Designing a nanobody against ferredoxin

The target is ferredoxin from Bacillaceae.

Target sequence: MALYTWINQETCIACGVCGATAPSIYDYDDEGIAFSLLGDNKGTEEVPFKYVEDVIDAQEGCPTESVKIRWEQTE

Starting nanobody, numbered sequentially along its chain: QVQLVESGGGLVQAGGSLRLSCAASGFAVREAYTYWYRQAPGKEREWVAAISPGRGEIEYADSVKGRFTISRDNAKNTVYLQMNSLKPEDTAVYYCYVIIMRRYWGQGTQVTVSA

Predicted starting complex, target first:
């Protein structure tokens, strides 16, 4: 199952955890709200496998559950 | 129940070859991120090779590139690490590590390369 991720920017409190945990995947807008660089935060681009652990760590560490992940079967 | 059973380790002289196997049960290896790691005595565990789900994109650590080959046999539900041109520096416990929604480690298999 391939991993995908995005940020629910409506619930993000700008805590800084996800960008610290997975800096190659997440960045912040001018207001400090996180977003995923992958697929323009639309959850449409697979996480490169070297960052899969960092993304899972970010999802587990997000206090508002704003880091979203999805697992997709490869068929 | 996810299970990983590593095998194929042993003692080999420098320049020799070994093939490690990671036999999986409880999931299809085609659907997992699979990694080989190794840990030499007194050193931190280091990544060696990886294969991604589905398409099977492959990467290697620089230290093993050109000598080691990762492969996947979906029919046997097994991932392999073919290790050629072995050096004493390759001596370590080799671990199969899988991400299939959760993280799973094998118990490891010892590889010893004598001068």
């Amino acid at each position: 199952m391939a991993l995908y991720t995005w940020i629910n920017q409506e619930t993000c409190i700008a805590c800084g955890v996800c960008g610290a945990t997975a800096p190659s995947i997440y960045d912040y807008d001018d207001e400090g709200i996180a977003f995923s660089l992958l697929g323009d935060n639309k959850g449409t681009e697979e996480v490169p496998f070297k960052y899969v652990e960092d993304v899972i760590d970010a999802q587990e560490g997000c206090p508002t559950e704003s880091v979203k992940i999805r697992w997709e079967q490869t068929e | 129940q996810v299970q990983l059973v590593e095998s194929g380790g042993g003692l080999v002289q420098a320049g020799g070859s070994l093939r490690l196997s990671c036999a999986a049960s409880g999931f299809a290896v085609r659907e997992a991120y699979t990694y080989w790691y190794r840990q030499a005595p007194g050193k931190e565990r280091e990544w060696v090779a990886a294969i991604s789900p589905g398409r099977g994109e492959i990467e290697y650590a620089d230290s093993v590139k050109g000598r080691f080959t990762i492969s996947r046999d979906n029919a046997k539900n097994t991932v392999y690490l073919q290790m050629n041109s072995l050096k004493p520096e390759d001596t370590a416990v080799y671990y199969c590590y899988v991400i299939i929604m959760r993280r799973y480690w094998g118990q490891g298999t010892q590889v010893t390369v004598s001068a």

All structures and binding outcomes here are computed predictions, and none has been measured.

1. Problem: Is predicted binding lower or higher after changing binder tyrosine 33 to valine and isoleucine 99 to tyrosine? Solution: Much lower, so the starting design remains the baseline. Tyr33, in CDR1, packs against target Ala2, Leu3, Phe49, Val52 and Trp71 and hydrogen-bonds to Glu46 and the Leu3 backbone. Ile99, in CDR3, meets target Val52, Glu53 and Trp71. The variant has no reliable pose; valine may leave a gap, or the new tyrosine may crowd its neighbours.

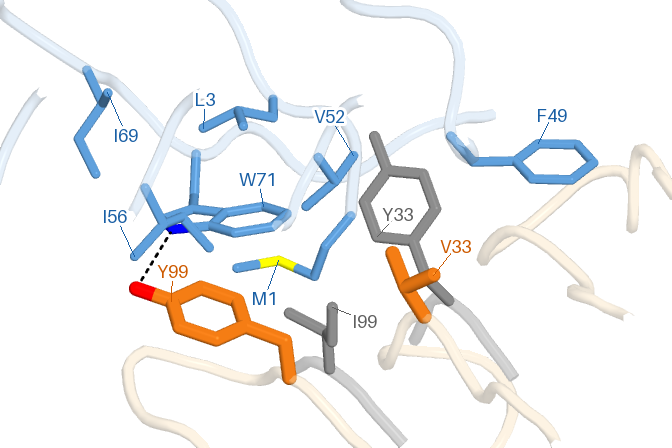
Tyrosine 33 to valine and isoleucine 99 to tyrosine near target Phe49, Val52 and Trp71, with old side chains gray, new ones orange and target residues blue. Dashes in these pictures mark polar contacts in a single prediction; the text goes by what most predictions agree on, which may be fewer bonds.

2. Problem: Is the binder predicted to be worse than the baseline after glycine 54 to asparagine and methionine 101 to valine? Solution: Yes, far worse. In the baseline, Gly54 in CDR2 only grazes target Thr74, while Met101 in CDR3 lies against target Met1 and Trp71. No convincing complex emerges. Valine may lack methionine's reach, though losing glycine's flexibility could also matter.

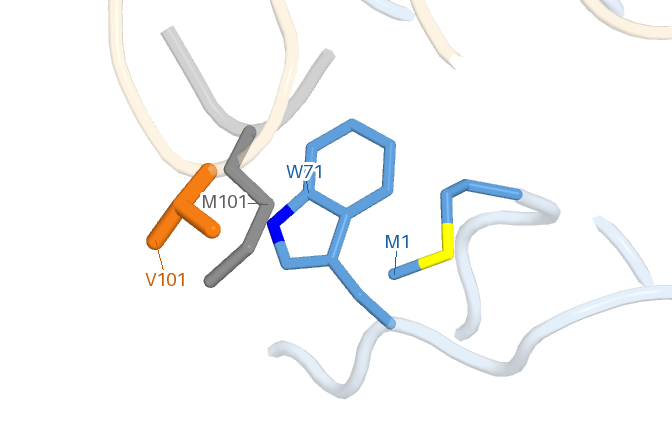
Methionine 101 to valine beside target Met1 and Trp71.

3. Problem: With binder glutamate 59 to glutamine and arginine 103 to glutamate, is the modelled binding stronger or weaker? Solution: Much weaker. Glu59 in CDR2 rests on target Phe49. Arg103 in CDR3 forms salt bridges with target Glu53, Asp57 and Glu60 and packs on Ile56. The variant cannot be placed confidently. Repulsion from this acidic patch is a likely cause, although the substitutions are not tested separately.

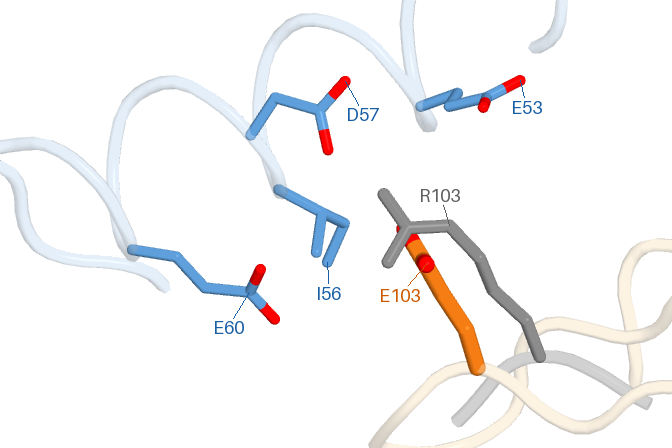
Arginine 103 to glutamate beside target Glu53, Ile56, Asp57 and Glu60.

4. Problem: Does predicted binding fall or rise with binder arginine 30 to tyrosine, glutamate 31 to glutamine and tyrosine 97 to histidine? Solution: It rises, and this becomes the baseline. Where Arg30 in CDR1 only brushes target Thr74 and Glu75, Tyr30 packs against both and hydrogen-bonds to the Glu75 backbone. Gln31 keeps its bonds to the target's Met1 and Thr74 backbones and adds packing on Met1, but loses a further bond to Thr74. His97 in CDR3 still hydrogen-bonds to target Glu53 but no longer packs there. Binder Trp47 gains contact with target Phe49. Closer contact with the target's chain ends may help, but no single substitution can be credited.

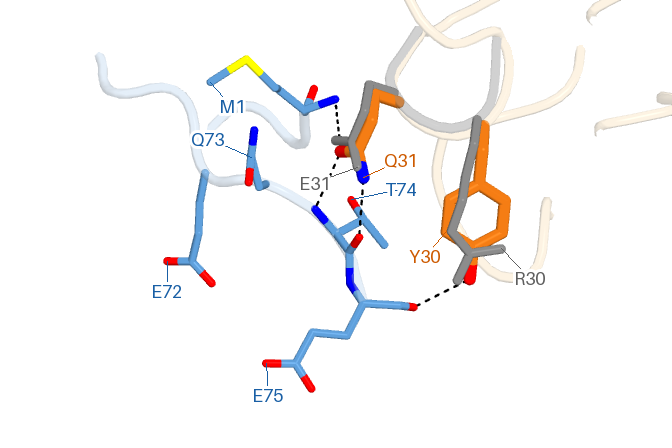
Arginine 30 to tyrosine and glutamate 31 to glutamine near target Met1, Gln73, Thr74 and Glu75.

5. Problem: Do serine 52 to tyrosine, glutamate 59 to tyrosine and isoleucine 99 to arginine make a worse predicted binder? Solution: Yes, much worse. Ser52 in CDR2 lightly touches target Phe49, Glu59 packs on it, and Ile99 sits against target Val52, Glu53, Ile56 and Trp71. The variant's placement is uncertain. The added rings may crowd Phe49, or arginine's charge may suit that largely hydrophobic site poorly.

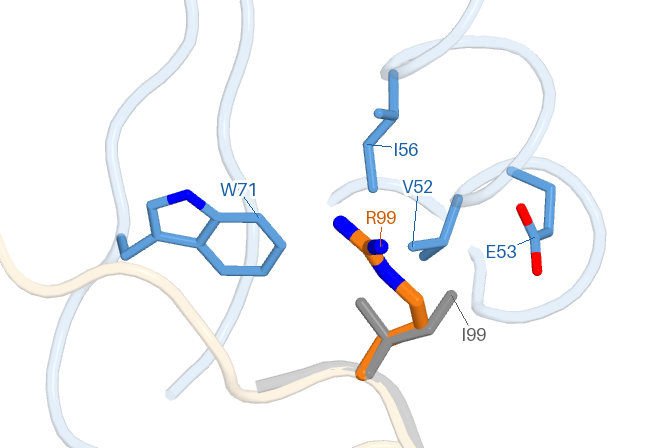
Isoleucine 99 to arginine, overlaid on the earlier design's pose, near target Val52, Glu53, Ile56 and Trp71.

6. Problem: Is the variant with binder tyrosine 30 to glutamate and tyrosine 33 to asparagine expected to be stronger or weaker than the baseline? Solution: Far weaker. It gives up the ring against target Thr74 and Glu75 and the one against Leu3, Phe49, Val52 and Trp71, and no dependable pose remains. Smaller polar side chains probably cannot replace that packing, and glutamate may be repelled by the target's acidic tail.

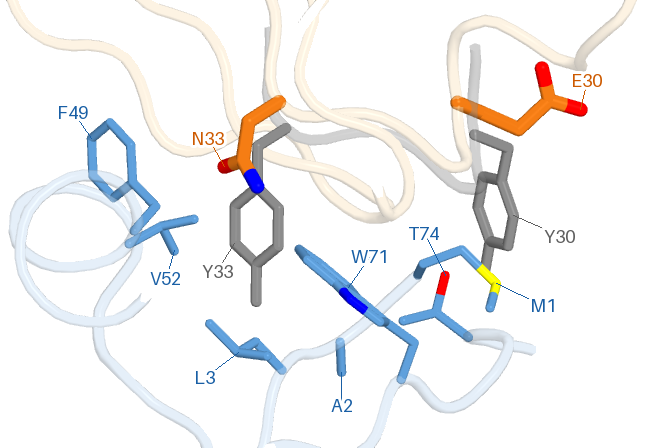
Tyrosine 30 to glutamate and tyrosine 33 to asparagine near target Leu3, Phe49, Trp71 and Thr74.

7. Problem: Is computed binding lower or higher after binder tyrosine 30 to histidine, tyrosine 33 to phenylalanine and glutamate 59 to leucine? Solution: Lower. His30 has no lasting target contact. Phe33 retains packing on target Phe49, Val52 and Trp71 and adds Met1, but loses Ala2, Leu3 and the hydrogen bonds. Leu59 touches target Lys50 as well as Phe49. Binder Gln31 loses some of its hold on the chain ends, while binder Tyr35 and Tyr37 gain contact with target Glu53. The losses in CDR1 plausibly outweigh the gains.

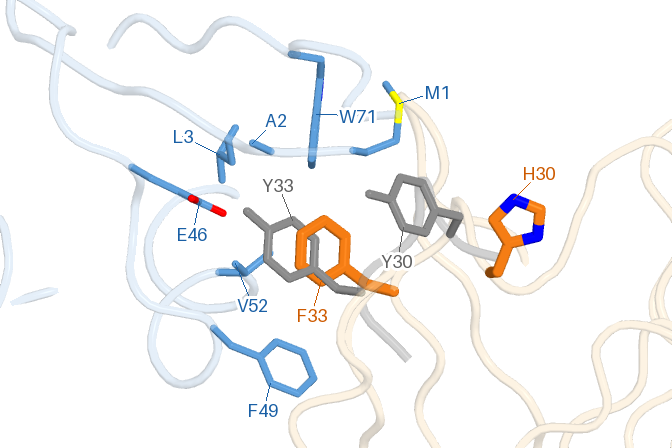
Tyrosine 30 to histidine and tyrosine 33 to phenylalanine, with target Leu3, Glu46, Phe49 and Trp71.

8. Problem: Is the binder expected to be worse after alanine 28 to threonine and proline 53 to valine? Solution: No, it is predicted to bind better, and becomes the baseline. Position 28 in CDR1 makes no steady target contact either way. In CDR2, Val53 trades proline's contact with target Met1 for Ala2 and Thr74. Binder Ser52 now packs on target Phe49, while binder Trp47 leaves it. Valine's branched, nonpolar side chain may fit the chain ends better, but an indirect effect of Thr28 remains possible.

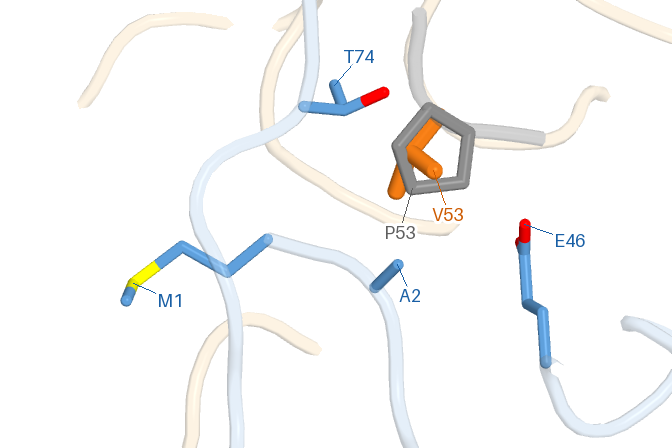
Proline 53 to valine near target Met1, Ala2 and Thr74.

9. Problem: Do binder tyrosine 35 to leucine and glutamate 59 to tryptophan give stronger or weaker predicted binding? Solution: Much weaker. Tyr35 in CDR1 hydrogen-bonds to the backbone of target Phe49, and Glu59 packs against that residue. The variant has no trustworthy pose. Leucine cannot supply the bond, and tryptophan may be too bulky; either could be responsible.

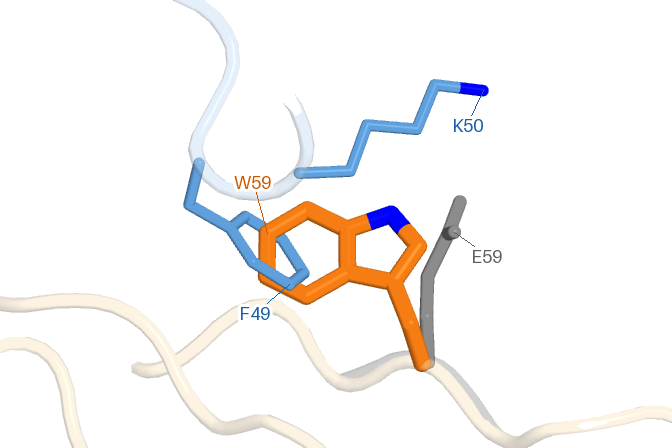
Glutamate 59 to tryptophan, overlaid on the earlier design's pose, near target Phe49 and Lys50.

10. Problem: Is modelled binding lower or higher after binder histidine 97 to tyrosine? Solution: Higher, and this becomes the baseline. Both residues hydrogen-bond to target Glu53, but the larger tyrosine also packs against it, a likely source of the gain. Binder Ile100 picks up target Met1, binder Tyr35 exchanges its hydrogen bond to Phe49 for packing, and contacts with target Ala2 and Val52 thin out. This reversal suggests that round 4 improved despite its histidine.

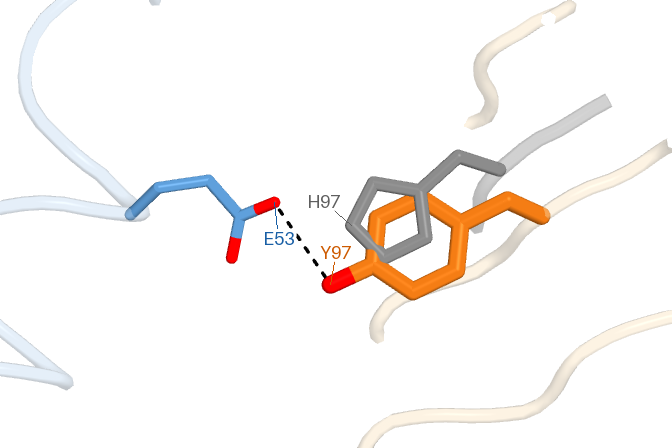
Histidine 97 to tyrosine beside target Glu53.

11. Problem: Is the predicted binder worse than the baseline after tyrosine 35 to asparagine and serine 52 to valine? Solution: Yes, far worse. Both original residues pack on target Phe49, and the variant finds no clear binding position. As in round 9, losing the ring at 35 may matter, but valine's branching could also disturb the fit.

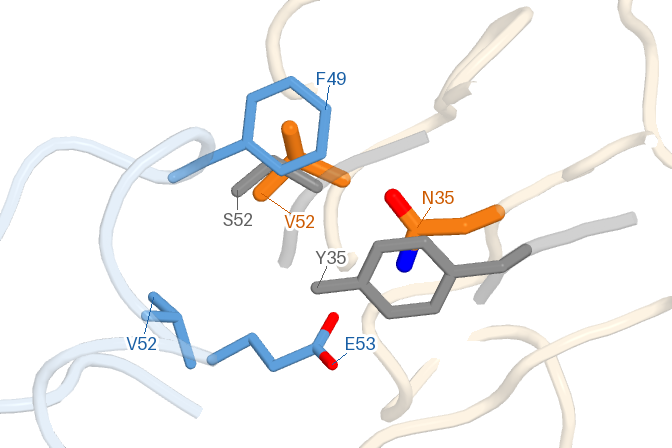
Tyrosine 35 to asparagine and serine 52 to valine near target Phe49, Val52 and Glu53.

12. Problem: Does binder serine 52 to asparagine make a stronger or weaker predicted binder? Solution: Neither; it is about equivalent, and the baseline keeps serine. Asparagine packs on target Phe49 as serine does, with no new contacts. The site appears to tolerate a slightly larger polar residue without rewarding it.

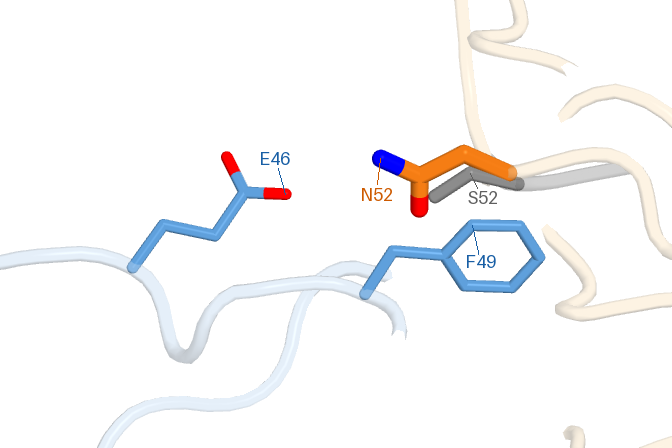
Serine 52 to asparagine near target Glu46 and Phe49.

13. Problem: Is expected binding lower or higher after binder tyrosine 33 to leucine? Solution: Much lower. Tyr33 hydrogen-bonds to the target's Leu3 backbone and packs among Leu3, Phe49, Val52 and Trp71. With leucine, no reliable complex is modelled. This lone substitution suggests that hydrophobicity is not enough: the site seems to need tyrosine's flat ring and probably its hydroxyl.

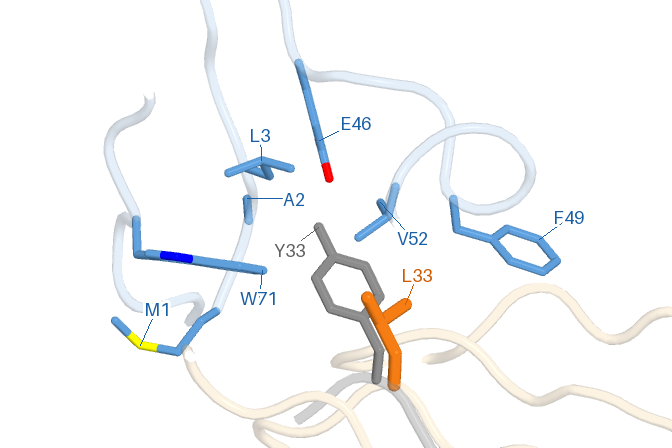
Tyrosine 33 to leucine among target Leu3, Phe49, Val52 and Trp71.

14. Problem: Do glutamate 57 to leucine and tyrosine 97 to arginine leave the binder worse in the prediction? Solution: Yes, much worse. Leu57 in CDR2 packs on target Phe49 just as glutamate does. Arg97 replaces tyrosine's hydrogen bond and packing with a salt bridge to target Glu53, and binder Tyr33 and Tyr35 regain hydrogen bonds. Lost ring packing may contribute, but these contacts do not explain so large a drop.

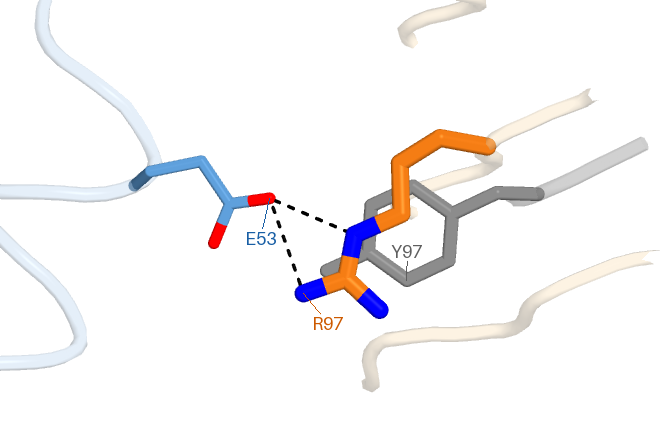
Tyrosine 97 to arginine beside target Glu53.

15. Problem: Is the binder with serine 52 to tryptophan modelled as stronger or weaker than the baseline? Solution: Far weaker. Serine fits against target Phe49, whereas the tryptophan variant has no settled pose. Since asparagine is tolerated here, the likely trouble is too little room for a large ring system.

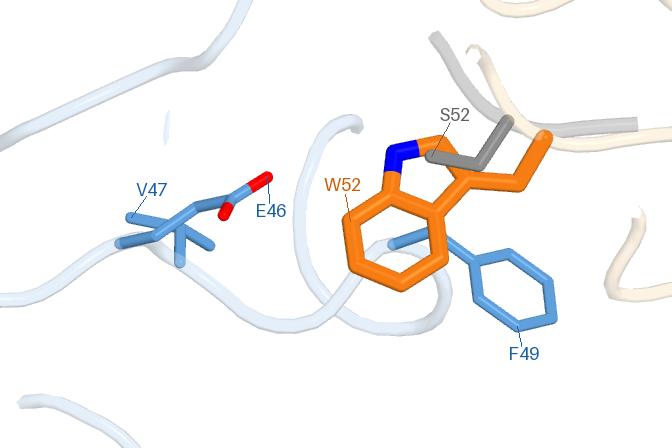
Serine 52 to tryptophan near target Glu46, Val47 and Phe49.

16. Problem: Does predicted binding fall or rise after binder tyrosine 33 to tryptophan and serine 52 to arginine? Solution: It falls sharply. Both original residues touch target Phe49, and the variant cannot be positioned with confidence. Enlarging both may overfill this region, and tryptophan lacks the hydroxyl suited to bonding with the target's Leu3 backbone.

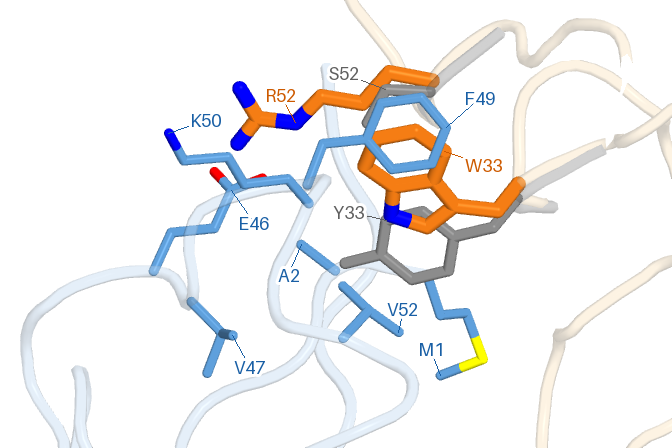
Tyrosine 33 to tryptophan and serine 52 to arginine, overlaid on the earlier design's pose, near target Glu46, Phe49 and Val52.

17. Problem: Is the binder predicted to be worse after alanine 32 to isoleucine and glycine 54 to aspartate? Solution: Yes, far worse. Ala32 in CDR1 only skims target Met1, as Gly54 does Thr74, yet the variant has no credible pose. Such light contacts explain little. Small residues may be needed to preserve the loops' shapes, and aspartate adds negative charge near an acidic tail.

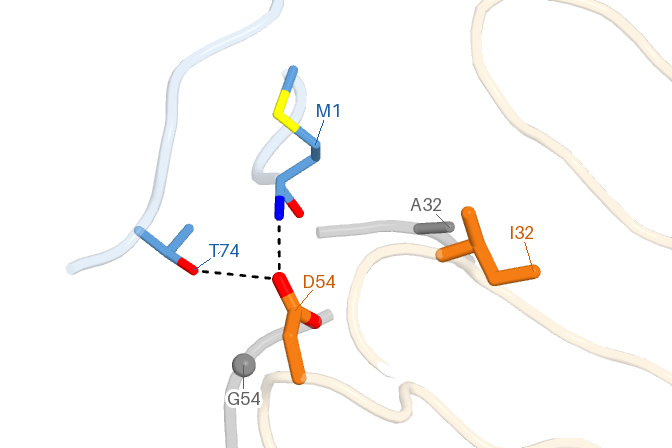
Alanine 32 to isoleucine and glycine 54 to aspartate near target Met1 and Thr74.

18. Problem: Is binder tyrosine 97 to phenylalanine expected to strengthen or weaken binding? Solution: Weaken it. Phe97 still packs on target Glu53 but has no hydroxyl to bond with it, and a new hydrogen bond from binder Tyr37 to Glu53 apparently does not compensate. Together with round 10, this suggests that position 97 benefits from both packing and hydrogen bonding.

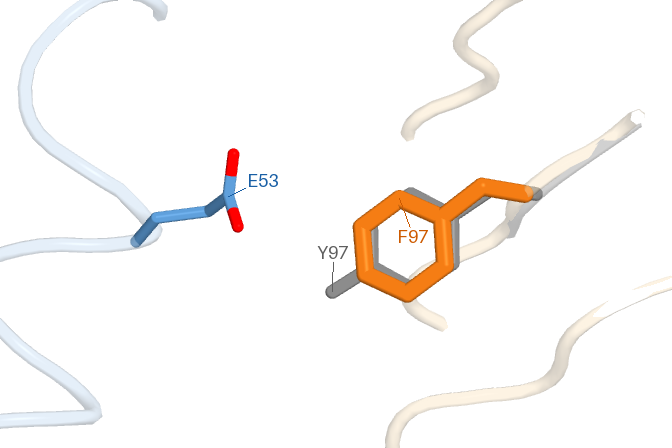
Tyrosine 97 to phenylalanine beside target Glu53.

19. Problem: Is computed binding lower or higher after binder alanine 50 to methionine and arginine 103 to tyrosine? Solution: Much lower. Ala50 in CDR2 sits against target Phe49, and Arg103 pairs with target Glu53, Asp57 and Glu60. The variant's pose is unresolved. Neutral tyrosine cannot form those salt bridges, echoing round 3, though methionine may also crowd Phe49.

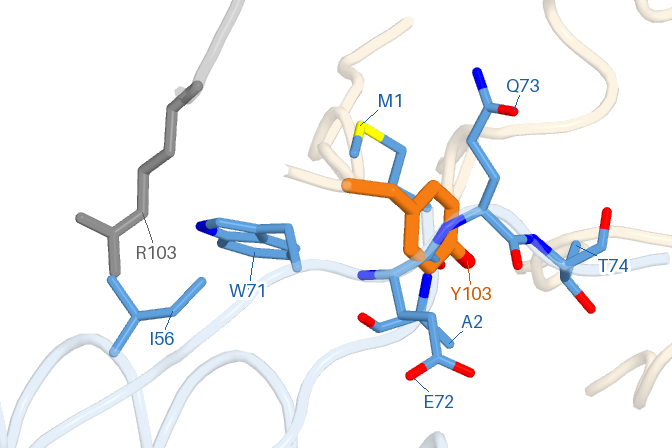
Arginine 103 to tyrosine, overlaid on the earlier design's pose, with target Ile56 and Trp71 among the residues drawn.

The best design is the baseline from round 10. It carries alanine 28 to threonine, arginine 30 to tyrosine, glutamate 31 to glutamine and proline 53 to valine, with Tyr97 restored. It is predicted to bind far better than the start, and its modelled interface is moderately confident.

Final sequence: QVQLVESGGGLVQAGGSLRLSCAASGFTVYQAYTYWYRQAPGKEREWVAAISVGRGEIEYADSVKGRFTISRDNAKNTVYLQMNSLKPEDTAVYYCYVIIMRRYWGQGTQVTVSA

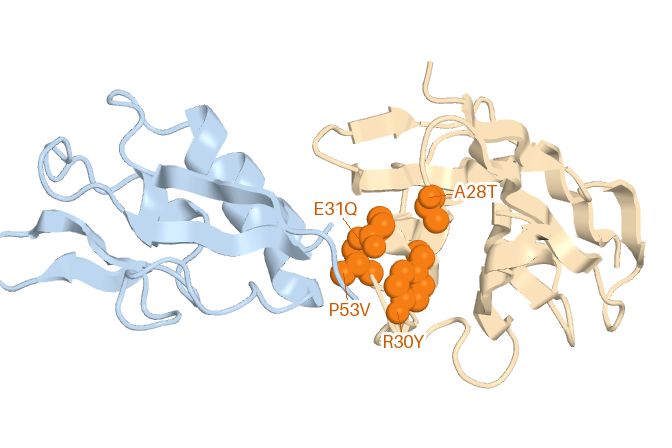
The final complex, with the target pale blue, the binder pale orange and side chains that differ from the start as orange spheres.

Against this target, the predictions favor tyrosine at binder position 33, packing among target Leu3, Phe49, Val52 and Trp71, and at 97, packing and hydrogen-bonding with target Glu53. They favor a small residue at 52, either serine or asparagine, beside target Phe49.

Other preferences rest on combined substitutions and are less certain. Binder Tyr30, Gln31 and Val53 offer packing and backbone hydrogen bonds to the target's chain ends. Binder Tyr35 and the small Ala50 flank target Phe49, nonpolar Ile99 and Met101 cover target Trp71, and positively charged Arg103 meets the acidic helix bearing Glu53, Asp57 and Glu60.

The predictions argue against replacing the interface tyrosines, adding bulk around target Phe49, enlarging binder Ala32 and Gly54, or removing the positive charge at 103. As round 14 shows, a new salt bridge does not guarantee better predicted binding.